Interviewer: The target is the regulatory protein RecX from Ectothiorhodospiraceae: MEREAEVREQAIRLLARREHSVRELAFKLTRRGVPEELADAVIARLAQEGLQSDARYAESWVRHRVEQGYGPLRIRAELRERGVADAVAGPALAEVERQIDWADLARQVWARRFGTAPADLRERARQQRYLERRGFAAGHIRQVMSAAAQPD

The starting binder is this nanobody: EVQLLESGGGLVQPGGSLRLSCAASGFTLSNYAMSWVRQAPGKGPEWVSGIDEFDRLTYYADSVQGRFTISRDNSKNTLYLQMNSLRAEDTAVYYCARYSDDSYGVPDNLDGIDSRGQGTLVTVSS

Folding the sequences together gives this model.
Amino acid sequence: MEREAEVREQAIRLLARREHSVRELAFKLTRRGVPEELADAVIARLAQEGLQSDARYAESWVRHRVEQGYGPLRIRAELRERGVADAVAGPALAEVERQIDWADLARQVWARRFGTAPADLRERARQQRYLERRGFAAGHIRQVMSAAAQPD
Amino acid sequence: EVQLLESGGGLVQPGGSLRLSCAASGFTLSNYAMSWVRQAPGKGPEWVSGIDEFDRLTYYADSVQGRFTISRDNSKNTLYLQMNSLRAEDTAVYYCARYSDDSYGVPDNLDGIDSRGQGTLVTVSS
């Protein structure tokens, strides 16, 4: 029989290492044999106390993925798949957008992967698809591809 | 005592297929993000494919997209990589890799890998 205090201590140890979403924390507790209802109750209290926060998780996720060179469309989709509500994910992305230029990040990613203007339309499409898979928006990609064609 | 044991490698002609297996012991494979990583002779490791522990989403490097399929069988605690339409540039030692619980854990790069196996050699040659 799992006691609430023991489950709470397990959850706090996980949160001390990094932020966790409600979904991830519940997953880790239940895989350790914690009954779902008990895990949910513990997590809800930790959230009420501010020890668990989907908002802080989302901000940390965005920052981490930006460092890995991913664009806003992919990051938003990832947060949704990890159980973060759009109402929480949106502000997290907006906060990072005050500090970075997505088109400039796309240009840096492009330079590292390709570094050479496309020789023909097939290569241009290939480079665009790569940036699309990394989650950059059409406007960001157009800026990168325009700059690559006219290096000033 | 986490252990990962890859198998299924071998010599195959261009255009051929192989299925790699990775038997996990010491942990429950479905509880962790996992990936396949390959290393060609004289080159650094290259992330190939990954599978997320939460939503079971799969991820692929551009070089293998549409040709390789990652999957797992939880009843056998085994990860698989189905490789089709093989090319000479796919020649490498293939490793099964596990991501740390401490990573932010999208298995689409090498960051956060805490364990890998000994590898299985795939040679694509005529």

Designer: All structures and binding effects here are computed, not measured.

Interviewer: Does F54Q strengthen the nanobody's binding?

Designer: Yes, predicted binding strengthens, so this mutant becomes the reference, the best design so far and the base for further mutations. In the binder's CDR2, Phe54 lies against the target's Glu24, Phe27 and Arg82, whereas Gln54 finds no lasting partner. The contacts don't explain the gain.

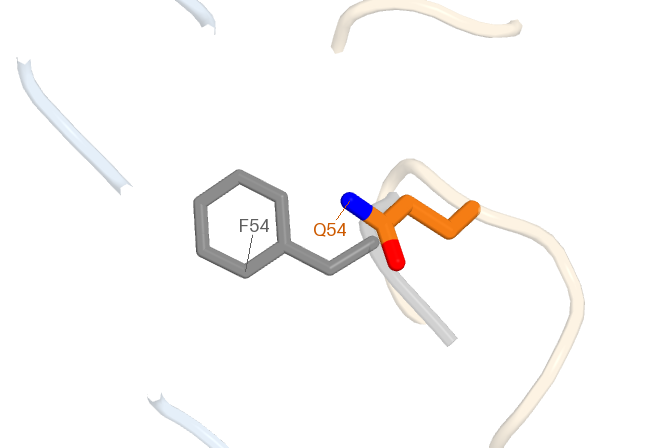
F54Q, with the old binder laid onto the new pose, the old side chain gray and the new one orange; target residues, blue in close-ups, are too distant to appear. Here and below, any dashes link polar atoms that lie close in one sampled model; the text counts only contacts that most of the models share.

Interviewer: Does binding rise after D102Y with D108I?

Designer: No, it is predicted to fall sharply. In CDR3, Asp102 forms a salt bridge with the target's Arg17, and Asp108 with its Arg65 and Arg74. Neither replacement carries a charge, and the mutant has no reliable pose. Lost charge pairing is a likely cause, at either position or both.

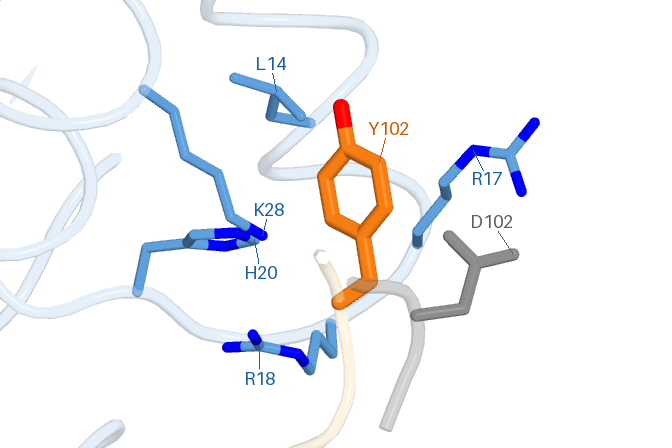
D102Y, laid onto the earlier pose, near target Arg17, Arg18 and Lys28.

Interviewer: Before I order D108Y, does it hurt binding?

Designer: Yes, modelled binding suffers badly. The binder's Asp108 pairs with target Arg65 and Arg74 and hydrogen-bonds to target Tyr70. With tyrosine there, no convincing complex emerges, probably because a bulky neutral ring cannot replace a small acid between two arginines.

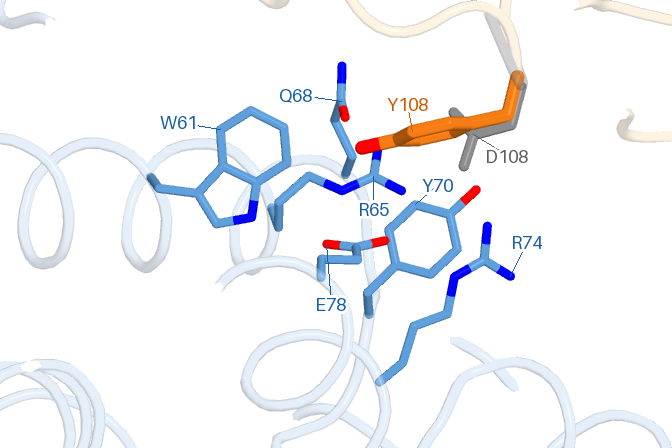
D108Y, laid onto the earlier pose, among target Arg65, Tyr70 and Arg74.

Interviewer: Does the mutant with Y59Q and V106D gain or lose affinity against the reference?

Designer: It loses a great deal of predicted affinity. The binder's Tyr59 only grazes target Arg74, while Gln59 hydrogen-bonds to it. Val106 in CDR3 rests on the target's Trp61 and Arg65; Asp106 stays on the tryptophan, forms a salt bridge with the arginine and hydrogen-bonds to target His64. Elsewhere, though, the binder's Leu57 and Asp101 lose contacts. The new bonds may come at the expense of the overall fit, but neither mutation can be singled out.

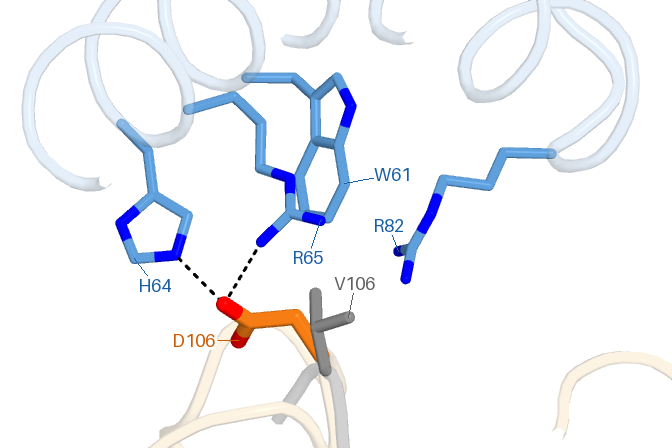
V106D beside target Trp61, His64 and Arg65.

Interviewer: Does Y104D reduce binding?

Designer: Yes, the computed reduction is large. Tyr104 in CDR3 nestles among the target's Arg18, Tyr57, Ser60, Trp61 and His64, and with aspartate the binder cannot be placed with confidence. This partly aromatic pocket seems to need a broad ring more than a negative charge.

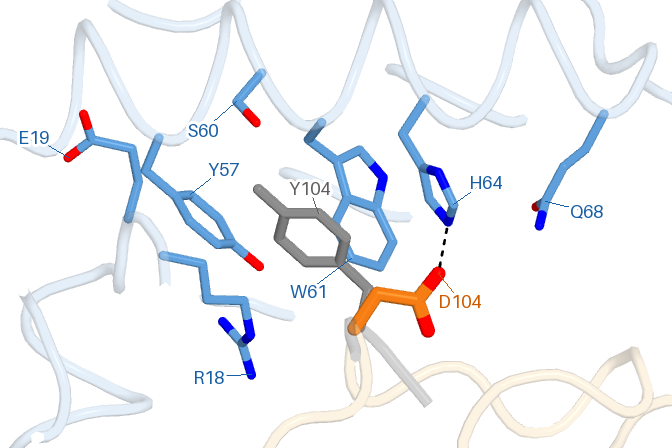
Y104D among target Arg18, Tyr57, Trp61 and His64.

Interviewer: Relative to the reference, would E53L raise or lower binding?

Designer: Neither; binding is expected to stay about the same, so Glu53 remains. Both side chains at this CDR2 position lean on target Phe27, which suggests the charge matters little there.

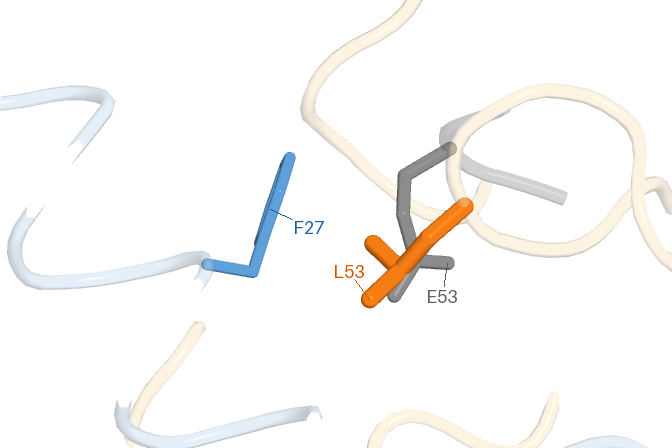
E53L next to target Phe27.

Interviewer: Does V106Q strengthen binding?

Designer: Yes, predicted binding is stronger, and this mutant becomes the reference. The binder's Gln106 keeps valine's packing against target Trp61 and Arg65 and adds a hydrogen bond to target Arg82. That longer, polar reach plausibly accounts for the gain. Elsewhere, binder Asp62 settles against target Arg133, while binder Asp108 gives up its hydrogen bond to target Tyr70.

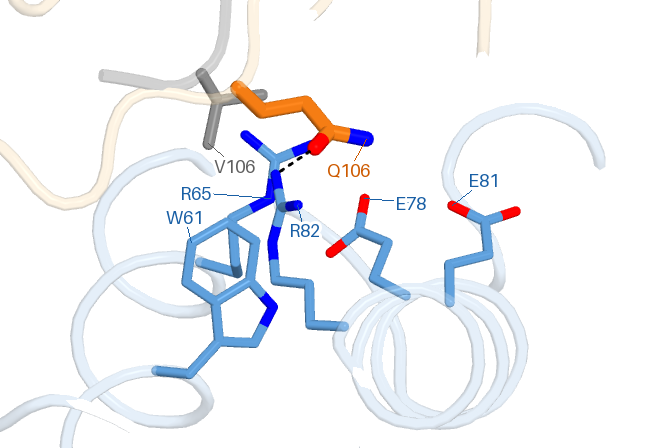
V106Q with target Trp61, Arg65 and Arg82.

Interviewer: Does binding rise after L57F?

Designer: No, it stays essentially flat in the prediction, and Leu57 is kept. Either residue at this CDR2 position rests against target Glu81, and the larger ring finds no additional partner.

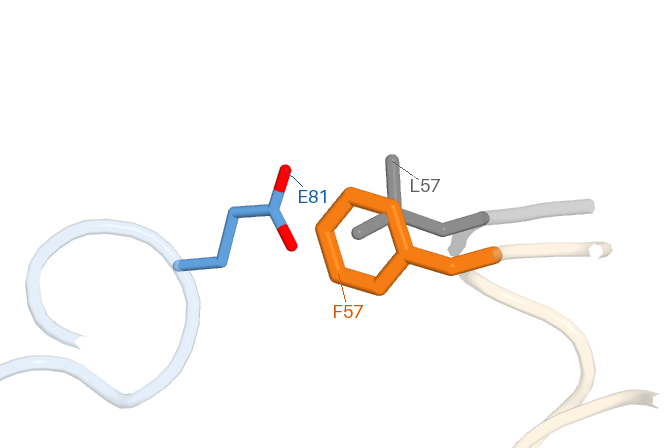
L57F beside target Glu81.

Interviewer: Before S103G with Q106V goes on the order sheet, does the pair hurt binding?

Designer: Yes, predicted binding suffers. The binder's Gly103 keeps serine's backbone hydrogen bond to target Arg18, but Val106 cannot make glutamine's bond to target Arg82. Undoing the earlier gain at 106 probably explains the drop, though glycine may contribute.

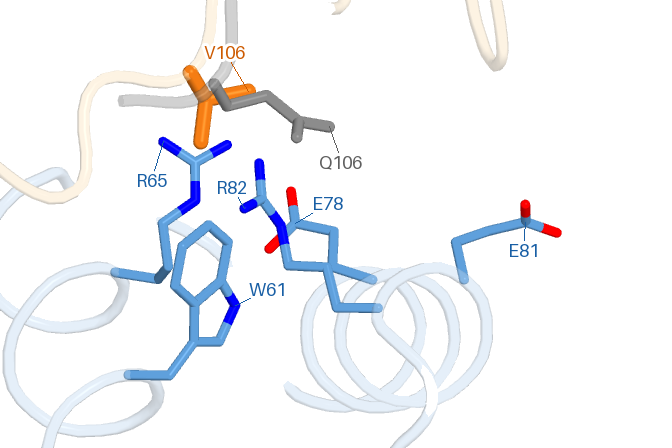
Q106V near target Trp61, Arg65 and Arg82.

Interviewer: Does combining Y32Q and D108S gain or lose affinity?

Designer: It loses heavily in computed affinity. Tyr32 in CDR1 only brushes target Arg31, whereas the binder's Asp108 holds two salt bridges that serine cannot form. The mutant has no dependable pose. I suspect the missing acid, although the pair doesn't separate the effects.

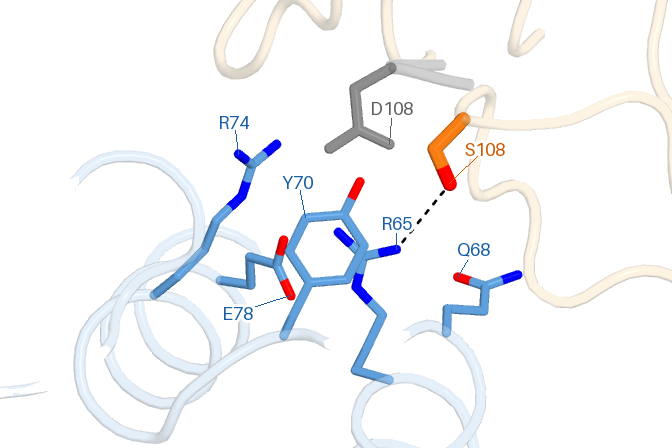
D108S among target Arg65, Tyr70 and Arg74.

Interviewer: Does Y104G with Q106V reduce binding?

Designer: Yes, modelled binding drops steeply. Glycine removes the binder's ring from the pocket around target Tyr57 and His64, and valine removes the amide that reaches target Arg82. No trustworthy pose remains. Both may contribute, consistent with the single mutations at these positions.

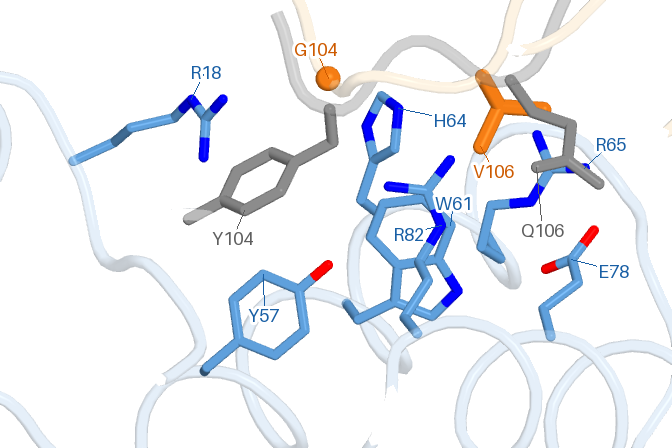
Y104G and Q106V with target Arg18, Tyr57, Trp61, His64 and Arg82.

Interviewer: Would G105W with D108E be expected to raise or lower binding?

Designer: Lower it, and by a lot, according to the prediction. The binder's Gly105 hardly meets target Arg82, and Trp105 only skims that residue and target Trp61. Binder Glu108 contacts target Tyr70 but lacks both of aspartate's salt bridges, and the bridge from binder Asp62 to target Arg133 also goes. Added bulk at either position may shift the binder.

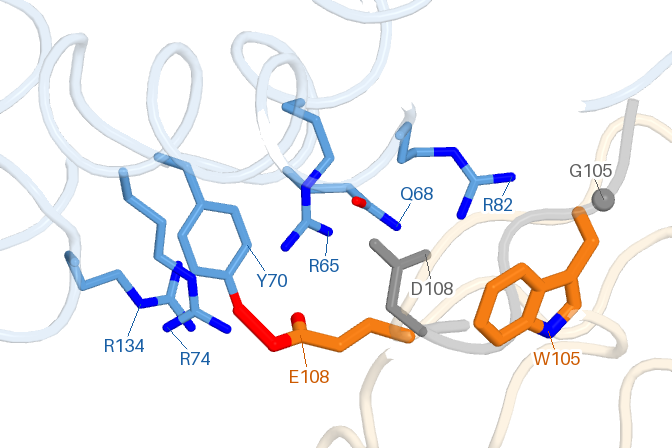
G105W and D108E, with the old binder laid onto the new pose, near target Arg65, Tyr70, Arg74 and Arg82.

Interviewer: Does D108E alone strengthen binding?

Designer: No, predicted binding gets much weaker. Here the binder's Glu108 keeps the bridges to target Arg65 and Arg74 and adds a hydrogen bond to target Tyr70. Binder Asp62 shifts its packing, and binder Asp111 loses a hydrogen bond to target Gln68. These changes hardly explain so large a loss; perhaps the site fits only the shorter acid.

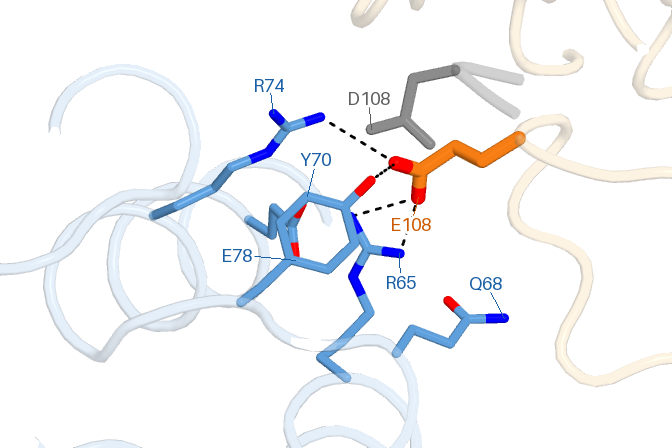
D108E among target Arg65, Tyr70, Arg74 and Glu78.

Interviewer: Does binding rise after Y104T with D108Y?

Designer: No, computed binding falls far below the reference. The binder loses both its pocket-filling ring and the acid between target Arg65 and Arg74, and its placement becomes uncertain. D108Y is already very damaging alone, so threonine's share is unknown.

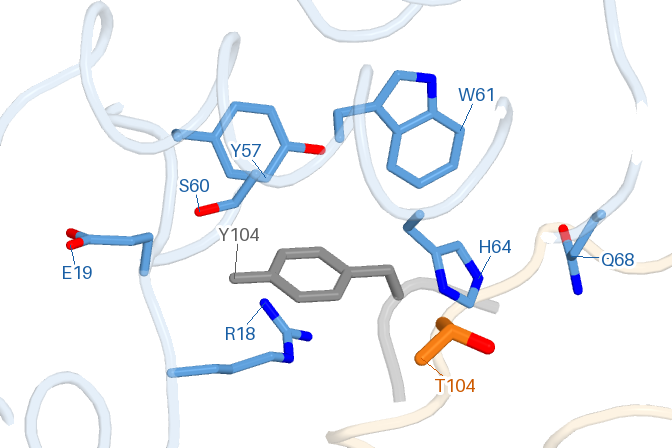
Y104T, laid onto the earlier pose, among target Arg18, Tyr57, Trp61 and His64.

Interviewer: Before I order D55N with N109E, does that hurt binding?

Designer: No, it is predicted to help, and both mutations enter the reference. In CDR3, Asn109 makes only glancing contacts, while Glu109 lies against the target's Gln68 and Tyr70, hydrogen-bonds to that tyrosine and forms a salt bridge with target Arg134. In CDR2, Asp55 has no stable partner and Asn55 just brushes target Glu81 and Arg82. Nearby, binder Asp52 gains a bridge to that arginine, though binder Tyr104 slips off target Trp61. Either mutation, or both, could be responsible.

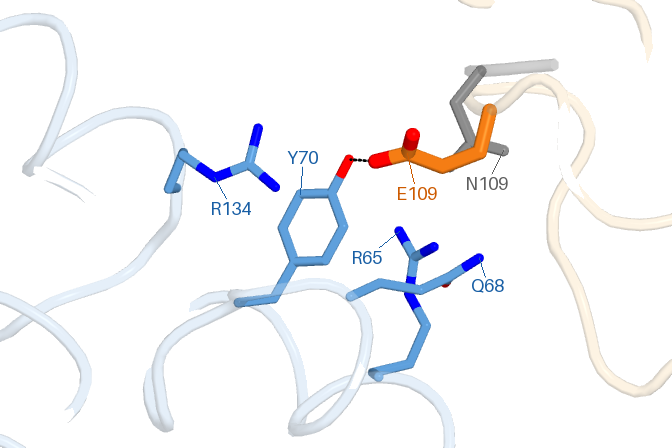
N109E near target Gln68, Tyr70 and Arg134.

Interviewer: Does the mutant with Q54F and Q106V gain or lose affinity?

Designer: It loses a large amount of predicted affinity. In this reference, binder Gln106 hydrogen-bonds to target Glu78 and Arg82, and valine can do neither. Binder Gln54 now touches target Glu24 and Phe27; phenylalanine trades the Glu24 contact for Arg82. The loss agrees with the earlier preference for glutamine at each position.

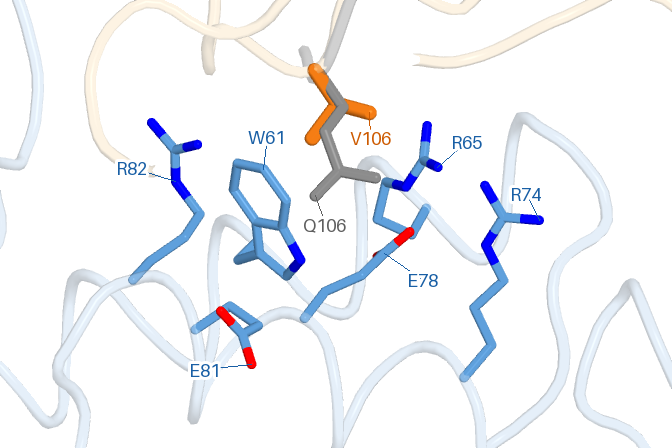
Q106V with target Trp61, Arg65, Glu78 and Arg82.

Interviewer: Does E109Q reduce binding?

Designer: Yes, it reduces modelled binding, so Glu109 stays. The binder's Gln109 still rests on target Gln68 but loses the contacts with target Tyr70 and Arg134. Since the two side chains are similar in size, the charge appears to be what matters.

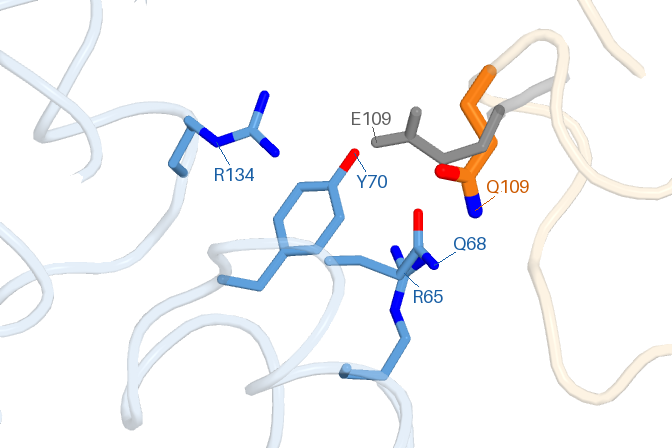
E109Q beside target Gln68, Tyr70 and Arg134.

Interviewer: Which design ranks highest overall?

Designer: The one carrying F54Q, D55N, V106Q and N109E. It is predicted to bind far better than the start, with a confidently modelled interface: EVQLLESGGGLVQPGGSLRLSCAASGFTLSNYAMSWVRQAPGKGPEWVSGIDEQNRLTYYADSVQGRFTISRDNSKNTLYLQMNSLRAEDTAVYYCARYSDDSYGQPDELDGIDSRGQGTLVTVSS

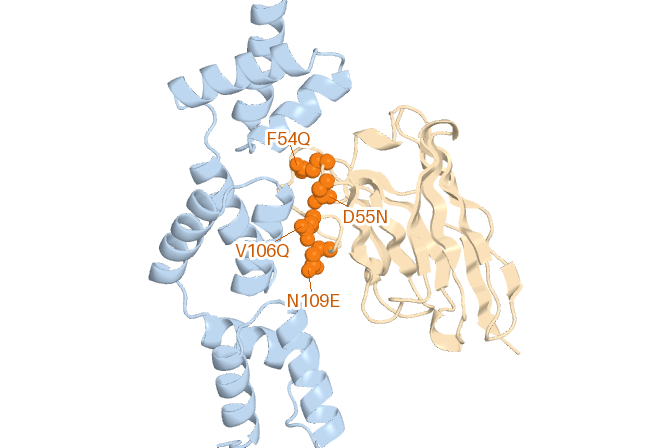
The final complex, with the target pale blue, the binder pale orange and side chains that differ from the start as orange spheres.

Interviewer: What does this target want from a binder?

Designer: The predictions favor well-placed acids facing its many arginines, around an aromatic anchor. CDR3 carries most of the interface: tyrosine at 104 for the pocket, aspartate at 108 between target Arg65 and Arg74, glutamine at 106 to pack and hydrogen-bond, and glutamate at 109 to reach target Arg134. The binder's Asp52, Asp62, Asp101 and Asp102 add salt bridges, though none is varied alone. In CDR2, glutamine is preferred to phenylalanine at 54, while 53 tolerates leucine and 57 phenylalanine.

They argue against removing the binder's Tyr104 ring, neutralizing Glu109 or replacing Asp108, even with glutamate. Nor do they reward negative charge everywhere: an acid seems to help only where its position and length suit the target.